Interviewer: What is the target, and what is its site like?

Designer: It is an ANR family transcriptional regulator from Cedecea neteri, possibly just one domain. The site is mostly helical, mixing hydrophobic and charged side chains.

Interviewer: The target's sequence is: MAKIVEHAARNNFGQYAVGAGRAEREGQWLKAALLWRNAHASARDGACREWAEIRIAFCEKAKSRGWRGSHECQGV

The starting binder is this nanobody: DVQLQESGGGSVQAGGSLTLSCTASGLTSSYNGMGWYRQAPGKERELIATISFGGDPGYKDSVQGRFIITRDNTGDNTKSTVTLQMNRLKPEDTAVYYCNTLDLLRGTRTWGQGTRVTVSS

Co-folded model of the target and the binder:
Amino acid sequence: MAKIVEHAARNNFGQYAVGAGRAEREGQWLKAALLWRNAHASARDGACREWAEIRIAFCEKAKSRGWRGSHECQGV
Amino acid sequence: DVQLQESGGGSVQAGGSLTLSCTASGLTSSYNGMGWYRQAPGKERELIATISFGGDPGYKDSVQGRFIITRDNTGDNTKSTVTLQMNRLKPEDTAVYYCNTLDLLRGTRTWGQGTRVTVSS
Repeated sequence: MAKIVEHAARNNFGQYAVGAGRAEREGQWLKAALLWRNAHASARDGACREWAEIRIAFCEKAKSRGWRGSHECQGV
Repeated sequence: DVQLQESGGGSVQAGGSLTLSCTASGLTSSYNGMGWYRQAPGKERELIATISFGGDPGYKDSVQGRFIITRDNTGDNTKSTVTLQMNRLKPEDTAVYYCNTLDLLRGTRTWGQGTRVTVSS
């Protein structure tokens, strides 16, 4: 992947969603939830907003339960 | 391009179980999510379950605790199979169920053709 964001100047949802997905893979649940909240605010259609809503709920649950990112490496 | 193949729909009495399956092929990276939407007669299509590439699920409240989504990926990240186990089905779950992929890099979606599920009392 040459860039984290695929020309994000045109689509802020994609920028936040990619970052949120990366944070989830690393077990950084607080960071992921914050990025999904930004994706939610940037979404232009209902399908993307629904997606972000469900991911936010998962990430906040994972954070509150103290799930660690030990099964995924830091520094991806 | 991404192609989806769905299976597993049908008719069942209330309280029963069904399993839906969806195989996505042509995936180009691990930056994608998969999920299930459904559309009941006279209603708008709604997202009911998501699953990340890493297998972390998310559910709408109406199916939480009854439906279980799981995902298996091939090692080269080009195919994924998602399974939706639907338990304790209610007549209100009657709908056409659509498998969906979201490519996070491009912001693009691919939809399945839909699988009918009918739950009779």

How should I read the results?

Designer: Every structure and binding verdict is computed, not measured. Numbering runs sequentially along each chain, without an antibody scheme, and all swaps are in the binder.

Interviewer: Binder Tyr31, in CDR1, rests against target Val18 and hydrogen-bonds to Arg22. Does Y31I favour or disfavour binding?

Designer: It is predicted to disfavour binding, so tyrosine stays. No reliable pose emerges, but isoleucine cannot make that hydrogen bond, which may explain the decline.

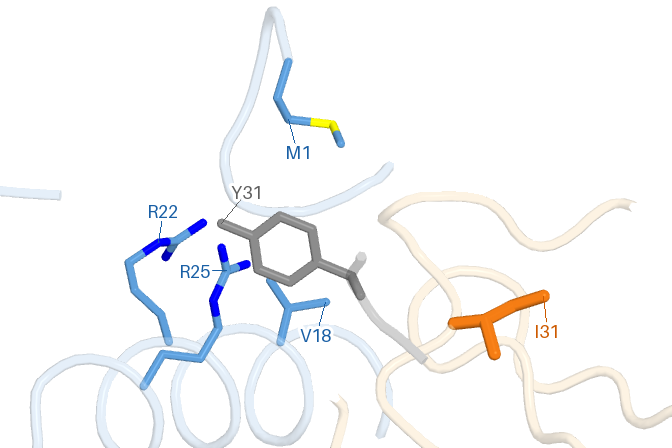
Y31I is laid onto the earlier pose, with the old side chain gray, the new one orange, and target Val18, Arg22 and Arg25 blue. Each close-up shows one of several predicted models, with close polar atoms joined by dashes; some don't hold up in repeat predictions, and the text doesn't count them.

Interviewer: Neighbouring Ser30 hydrogen-bonds to target Arg25. True or false: S30I would boost affinity.

Designer: False; predicted affinity stays level, and serine remains. Isoleucine only grazes Arg25, suggesting the bond is dispensable.

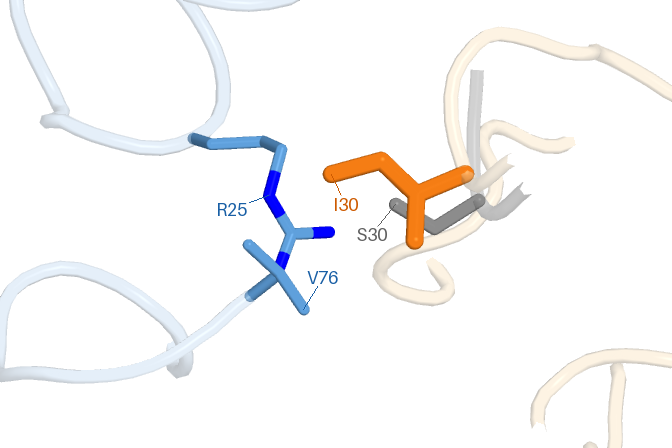
S30I is shown with target Arg25 and Val76.

Interviewer: In CDR3, Leu102 lies against target Trp51. Is binding lost with L102K?

Designer: Yes, modelled binding declines, so leucine stays. The mutant's pose is uncertain, but burying a charge in a hydrophobic contact is probably costly.

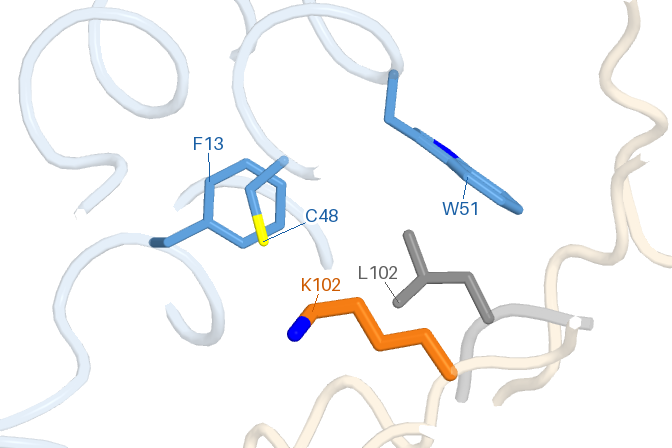
L102K is shown with target Phe13, Cys48 and Trp51.

Interviewer: CDR2's Asp56 sits near target Glu24, touches Phe58 and makes a backbone hydrogen bond to Arg55. CDR3's Arg109 touches target Ala47 and hydrogen-bonds to its backbone. Do D56A and R109H together favour binding?

Designer: They do in the prediction, making this the best design so far. The pose shifts. Ala56 keeps the Arg55 and Phe58 contacts and adds target Trp67, while binder Pro57 gains all three. His109 touches Ala47 without the hydrogen bond, and binder Tyr37 leaves Ala47. Relieving repulsion from Glu24 plausibly helps, though neither swap can be credited alone.

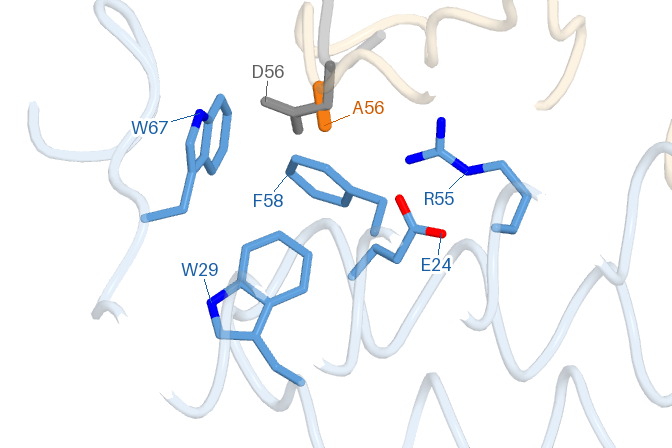
D56A is shown with target Glu24, Arg55, Phe58 and Trp67.

Interviewer: Binder His109 now rests on target Ala47. True or false: H109S would raise affinity.

Designer: False; computed affinity falls, so histidine stays. Serine hardly reaches Ala47, and binder Tyr31 loses its bond to target Arg22. Serine may simply be too short.

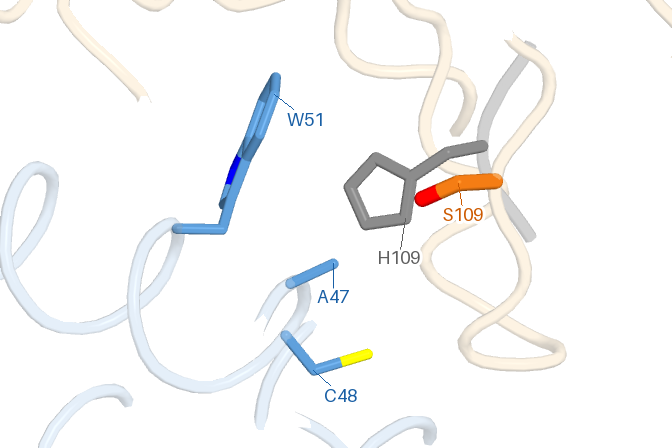
H109S is shown with target Ala47, Cys48 and Trp51.

Interviewer: CDR2's Gly58 skims target Ile54, Arg55 and Phe58, while binder His109 meets target Ala47. Does G58W with H109I favour or disfavour binding?

Designer: The pair strongly disfavours predicted binding and is dropped. There is no dependable pose. Tryptophan might crowd the target helix, but either swap could be responsible.

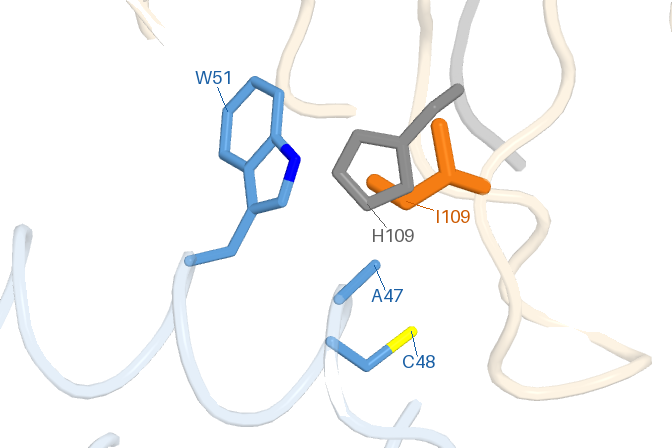
H109I is shown with target Ala47, Cys48 and Trp51.

Interviewer: CDR3's Leu104 contacts target Ala17 and Trp36. Is binding lost with L104F?

Designer: No, a gain is predicted, and this becomes the best design so far. Phenylalanine keeps both contacts and adds target Val18, so its ring probably covers this hydrophobic patch more fully.

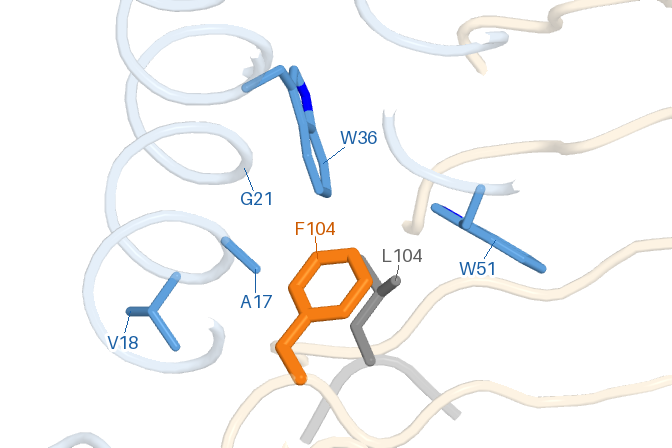
L104F is shown with target Ala17, Val18 and Trp36.

Interviewer: CDR2's Tyr59 only brushes target Ile54. Which way does Y59N move binding?

Designer: It is expected to disfavour binding, so tyrosine stays. Asparagine brushes Ile54 too, so the contacts don't explain the decline.

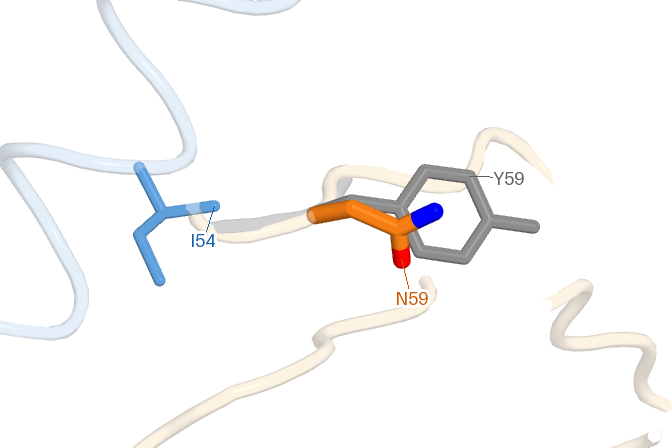
Y59N is shown with target Ile54.

Interviewer: Binder Tyr31 still touches target Val18 and hydrogen-bonds to Arg22. True or false: Y31D would boost affinity.

Designer: True, predicted affinity rises, making this the best design so far. Asp31 keeps the Val18 contact and forms salt bridges with target Arg22 and Arg25, although binder Ser30 loses a hydrogen bond to Arg25. A negative charge seems well suited to these paired arginines.

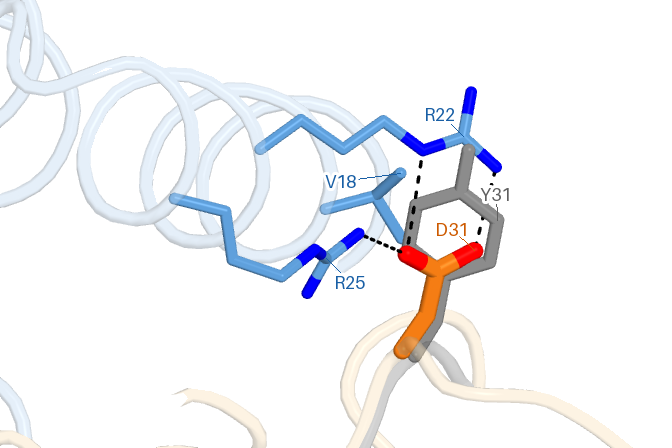
Y31D is shown with target Val18, Arg22 and Arg25.

Interviewer: Binder Phe104 covers target Ala17, Val18 and Trp36. Is binding lost with F104G?

Designer: Yes, modelled binding declines sharply, so phenylalanine stays. Glycine only skims target Phe13, Gly14, Ala17 and Val18. Binder His109 picks up target Trp51, but binder Asp31 loses its bridge to target Arg22. Removing the side chain probably leaves the hydrophobic patch unfilled and loosens the loop.

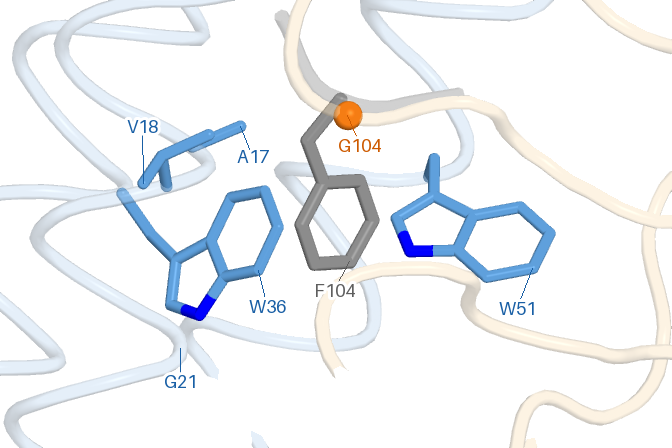
F104G is shown with target Ala17, Val18 and Trp36.

Interviewer: Binder Asp31 touches target Val18 and bridges both arginines, while binder Phe104 covers that patch. Does D31L with F104L favour or disfavour binding?

Designer: It heavily disfavours computed binding, and neither swap is kept. Leu31 makes no stable contact, and Leu104 holds only target Ala17. Binder Ser30 loses its backbone bond to target Arg25, while binder Gln64 gains a hydrogen bond to target Lys61. The missing salt bridges are a plausible cause, but this mutant alone cannot separate the swaps.

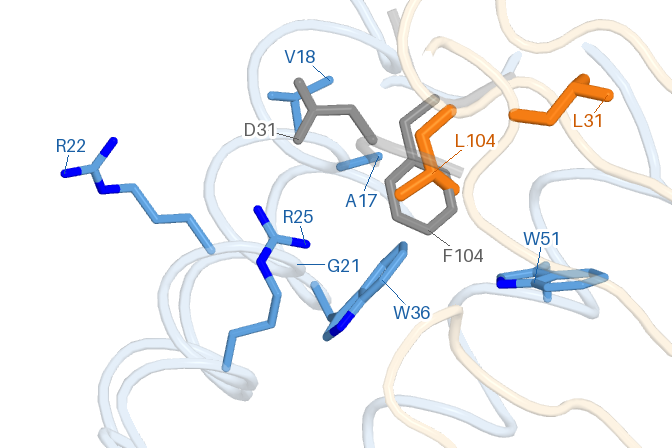
D31L and F104L are shown with target Ala17, Val18, Arg22, Arg25 and Trp36.

Interviewer: True or false: F104L alone, replacing the ring on target Ala17, Val18 and Trp36, would boost affinity.

Designer: False; predicted affinity stays level, and phenylalanine remains. Leucine touches Ala17 and Val18, and binder Leu105 gains target Gly14. This points to D31L as the main cause of the pair's decline. It also suggests that phenylalanine's earlier advantage depends on context, since it fades with Asp31 present.

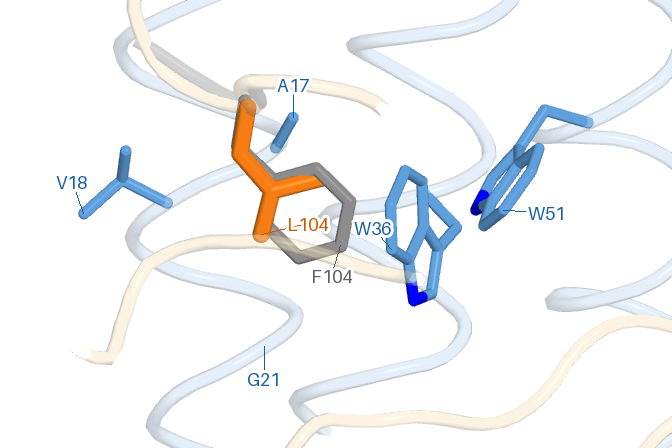
F104L is shown with target Ala17, Val18 and Trp36.

Interviewer: CDR2's Ile51 scarcely meets target Arg55. Is binding lost with I51Q?

Designer: Yes, binding is predicted to decline, so isoleucine stays. Glutamine has no lasting target contact, and binder Pro57 loses its hold on target Arg55 and Phe58. Binder Phe53 and Phe104 gain contacts with target Arg25 and Trp51, respectively. Ile51 may help by supporting CDR2's shape.

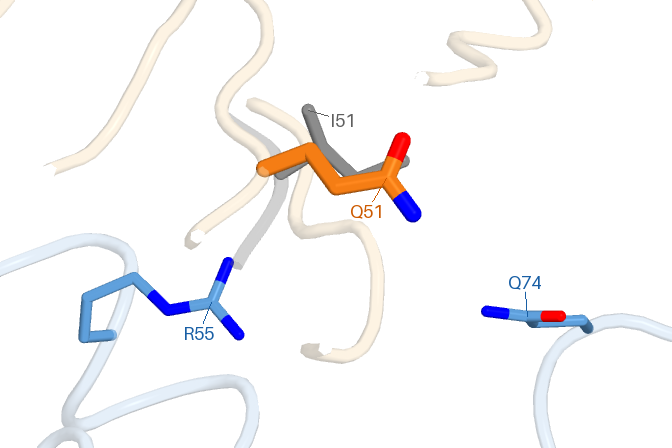
I51Q is shown with target Arg55 and Gln74.

Interviewer: CDR1's Gly35 lightly touches target Trp51. Does G35F favour or disfavour binding?

Designer: It strongly disfavours modelled binding, so glycine stays. Binder Phe35 and Phe104 both meet Trp51, and binder Tyr37 engages target Glu50. However, framework Leu47 loses its Trp51 contact and backbone bond to Glu50, and binder Pro57 loses its bond to target Arg55. The added bulk seems to displace existing packing.

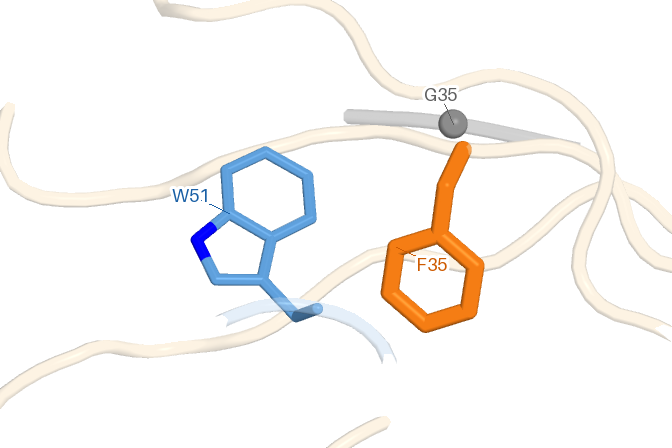
G35F is shown with target Trp51.

Interviewer: True or false: G35N, at that same glycine beside target Trp51, would raise affinity.

Designer: False; predicted affinity drops steeply, and glycine stays again. Binder Asn35 and Phe104 contact Trp51, while Leu47 suffers the same losses. Since polar and aromatic replacements both do badly, space is the likely constraint.

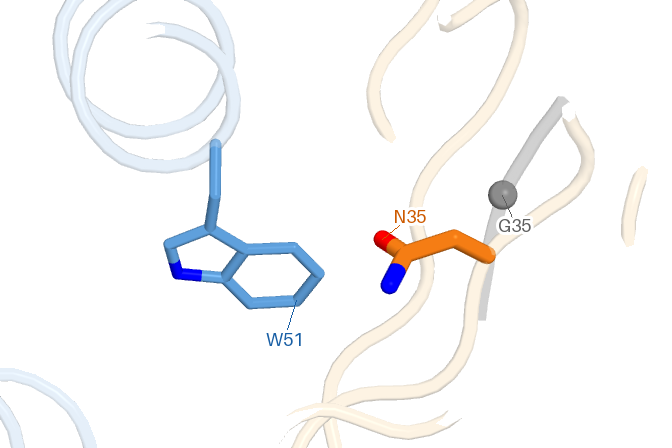
G35N is shown with target Trp51.

Interviewer: CDR1's Gly33 also grazes target Trp51. Is binding lost with G33V?

Designer: Yes, a large loss is predicted, so the swap is dropped. Binder Val33, Tyr37 and Asn100 all gain contact with Trp51, but binder Leu47 loses its backbone bond to target Glu50. Glycine probably leaves room for the tryptophan to settle, so extra contacts need not mean a better fit.

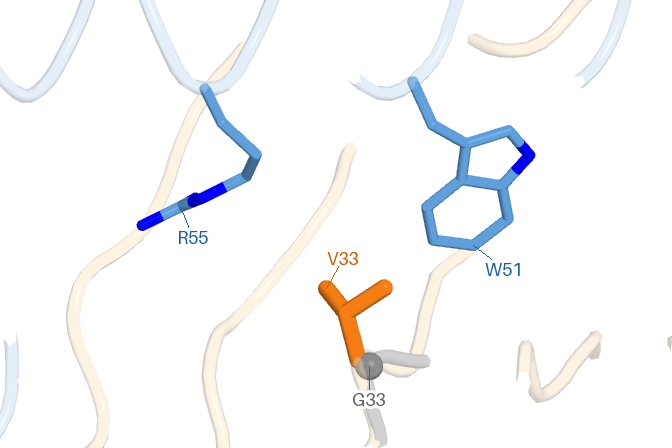
G33V is shown with target Trp51 and Arg55.

Interviewer: Binder Tyr59 still just brushes target Ile54. Does Y59W favour or disfavour binding?

Designer: It does neither in the prediction, and tyrosine remains. Binder Trp59 and Pro57 both reach target Gln74, near the chain's end, apparently to little effect.

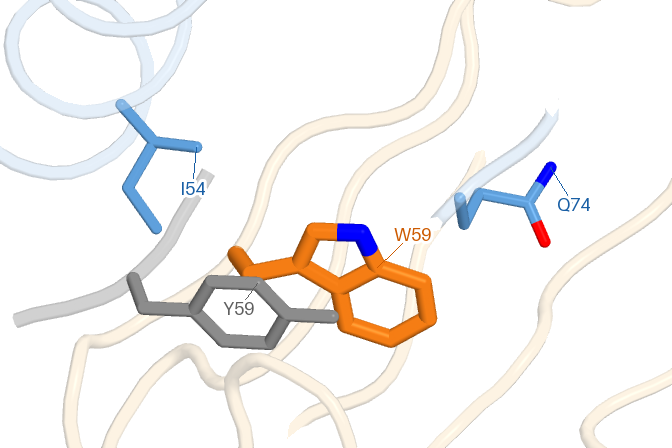
Y59W is shown with target Ile54 and Gln74.

Interviewer: True or false: Y59I, at that same glancing contact with target Ile54, would boost affinity.

Designer: False; computed affinity holds level, so tyrosine stays. Isoleucine also only brushes Ile54. With tyrosine, tryptophan and isoleucine comparable and asparagine worse, a sizeable hydrophobic side chain here may support the nanobody's own structure.

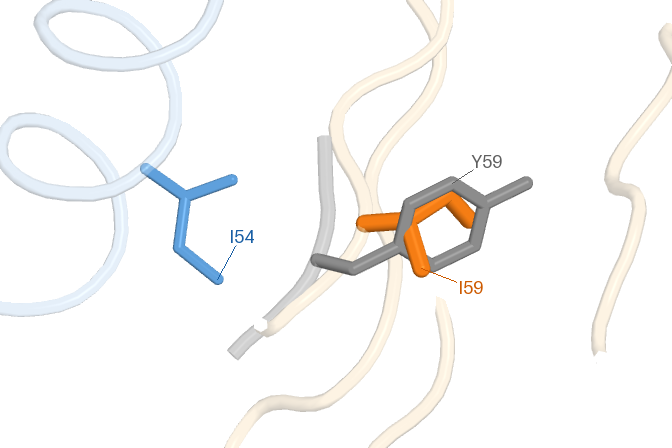
Y59I is shown with target Ile54.

Interviewer: Which design comes out best overall?

Designer: The one carrying Y31D, D56A, L104F and R109H. It is predicted to bind far better than the start, with a confidently modelled interface.

Its sequence is: DVQLQESGGGSVQAGGSLTLSCTASGLTSSDNGMGWYRQAPGKERELIATISFGGAPGYKDSVQGRFIITRDNTGDNTKSTVTLQMNRLKPEDTAVYYCNTLDFLRGTHTWGQGTRVTVSS

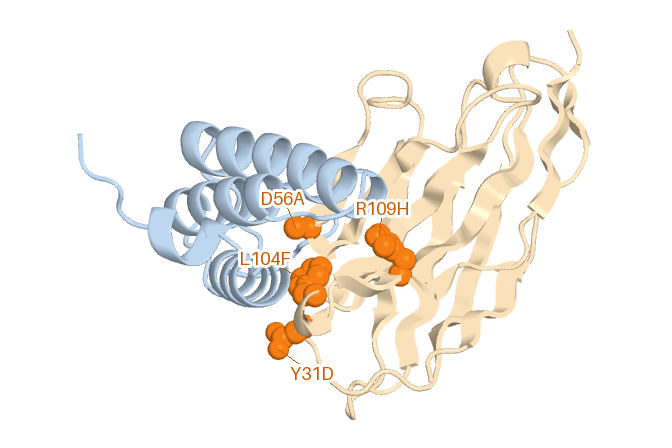
The whole final complex is shown with the target pale blue, the binder pale orange, and side chains that differ from the start as orange spheres.

Interviewer: What does this target want from a binder?

Designer: The predictions favour an acidic residue at binder position 31, facing target Arg22 and Arg25. They favour hydrophobic side chains in CDR3: leucine at 102 against target Phe13 and Trp51, and phenylalanine or leucine at 104 over target Ala17 and Val18.

Binder Leu47 and Thr50 hold target Trp51 and Ile54 in the model, while binder Ala56 and Pro57 make backbone bonds to target Arg55 and lie against Phe58. Small, neutral alanine at binder 56 and histidine at 109 are favoured as a pair.

The predictions argue against side chains at binder glycines 33 and 35, which appear to make room for target Trp51. In the binder they also disfavour aliphatic residues at 31, lysine at 102, very small residues at 104 or 109, and polar amides at 51 or 59, even though those last two positions hardly meet the target.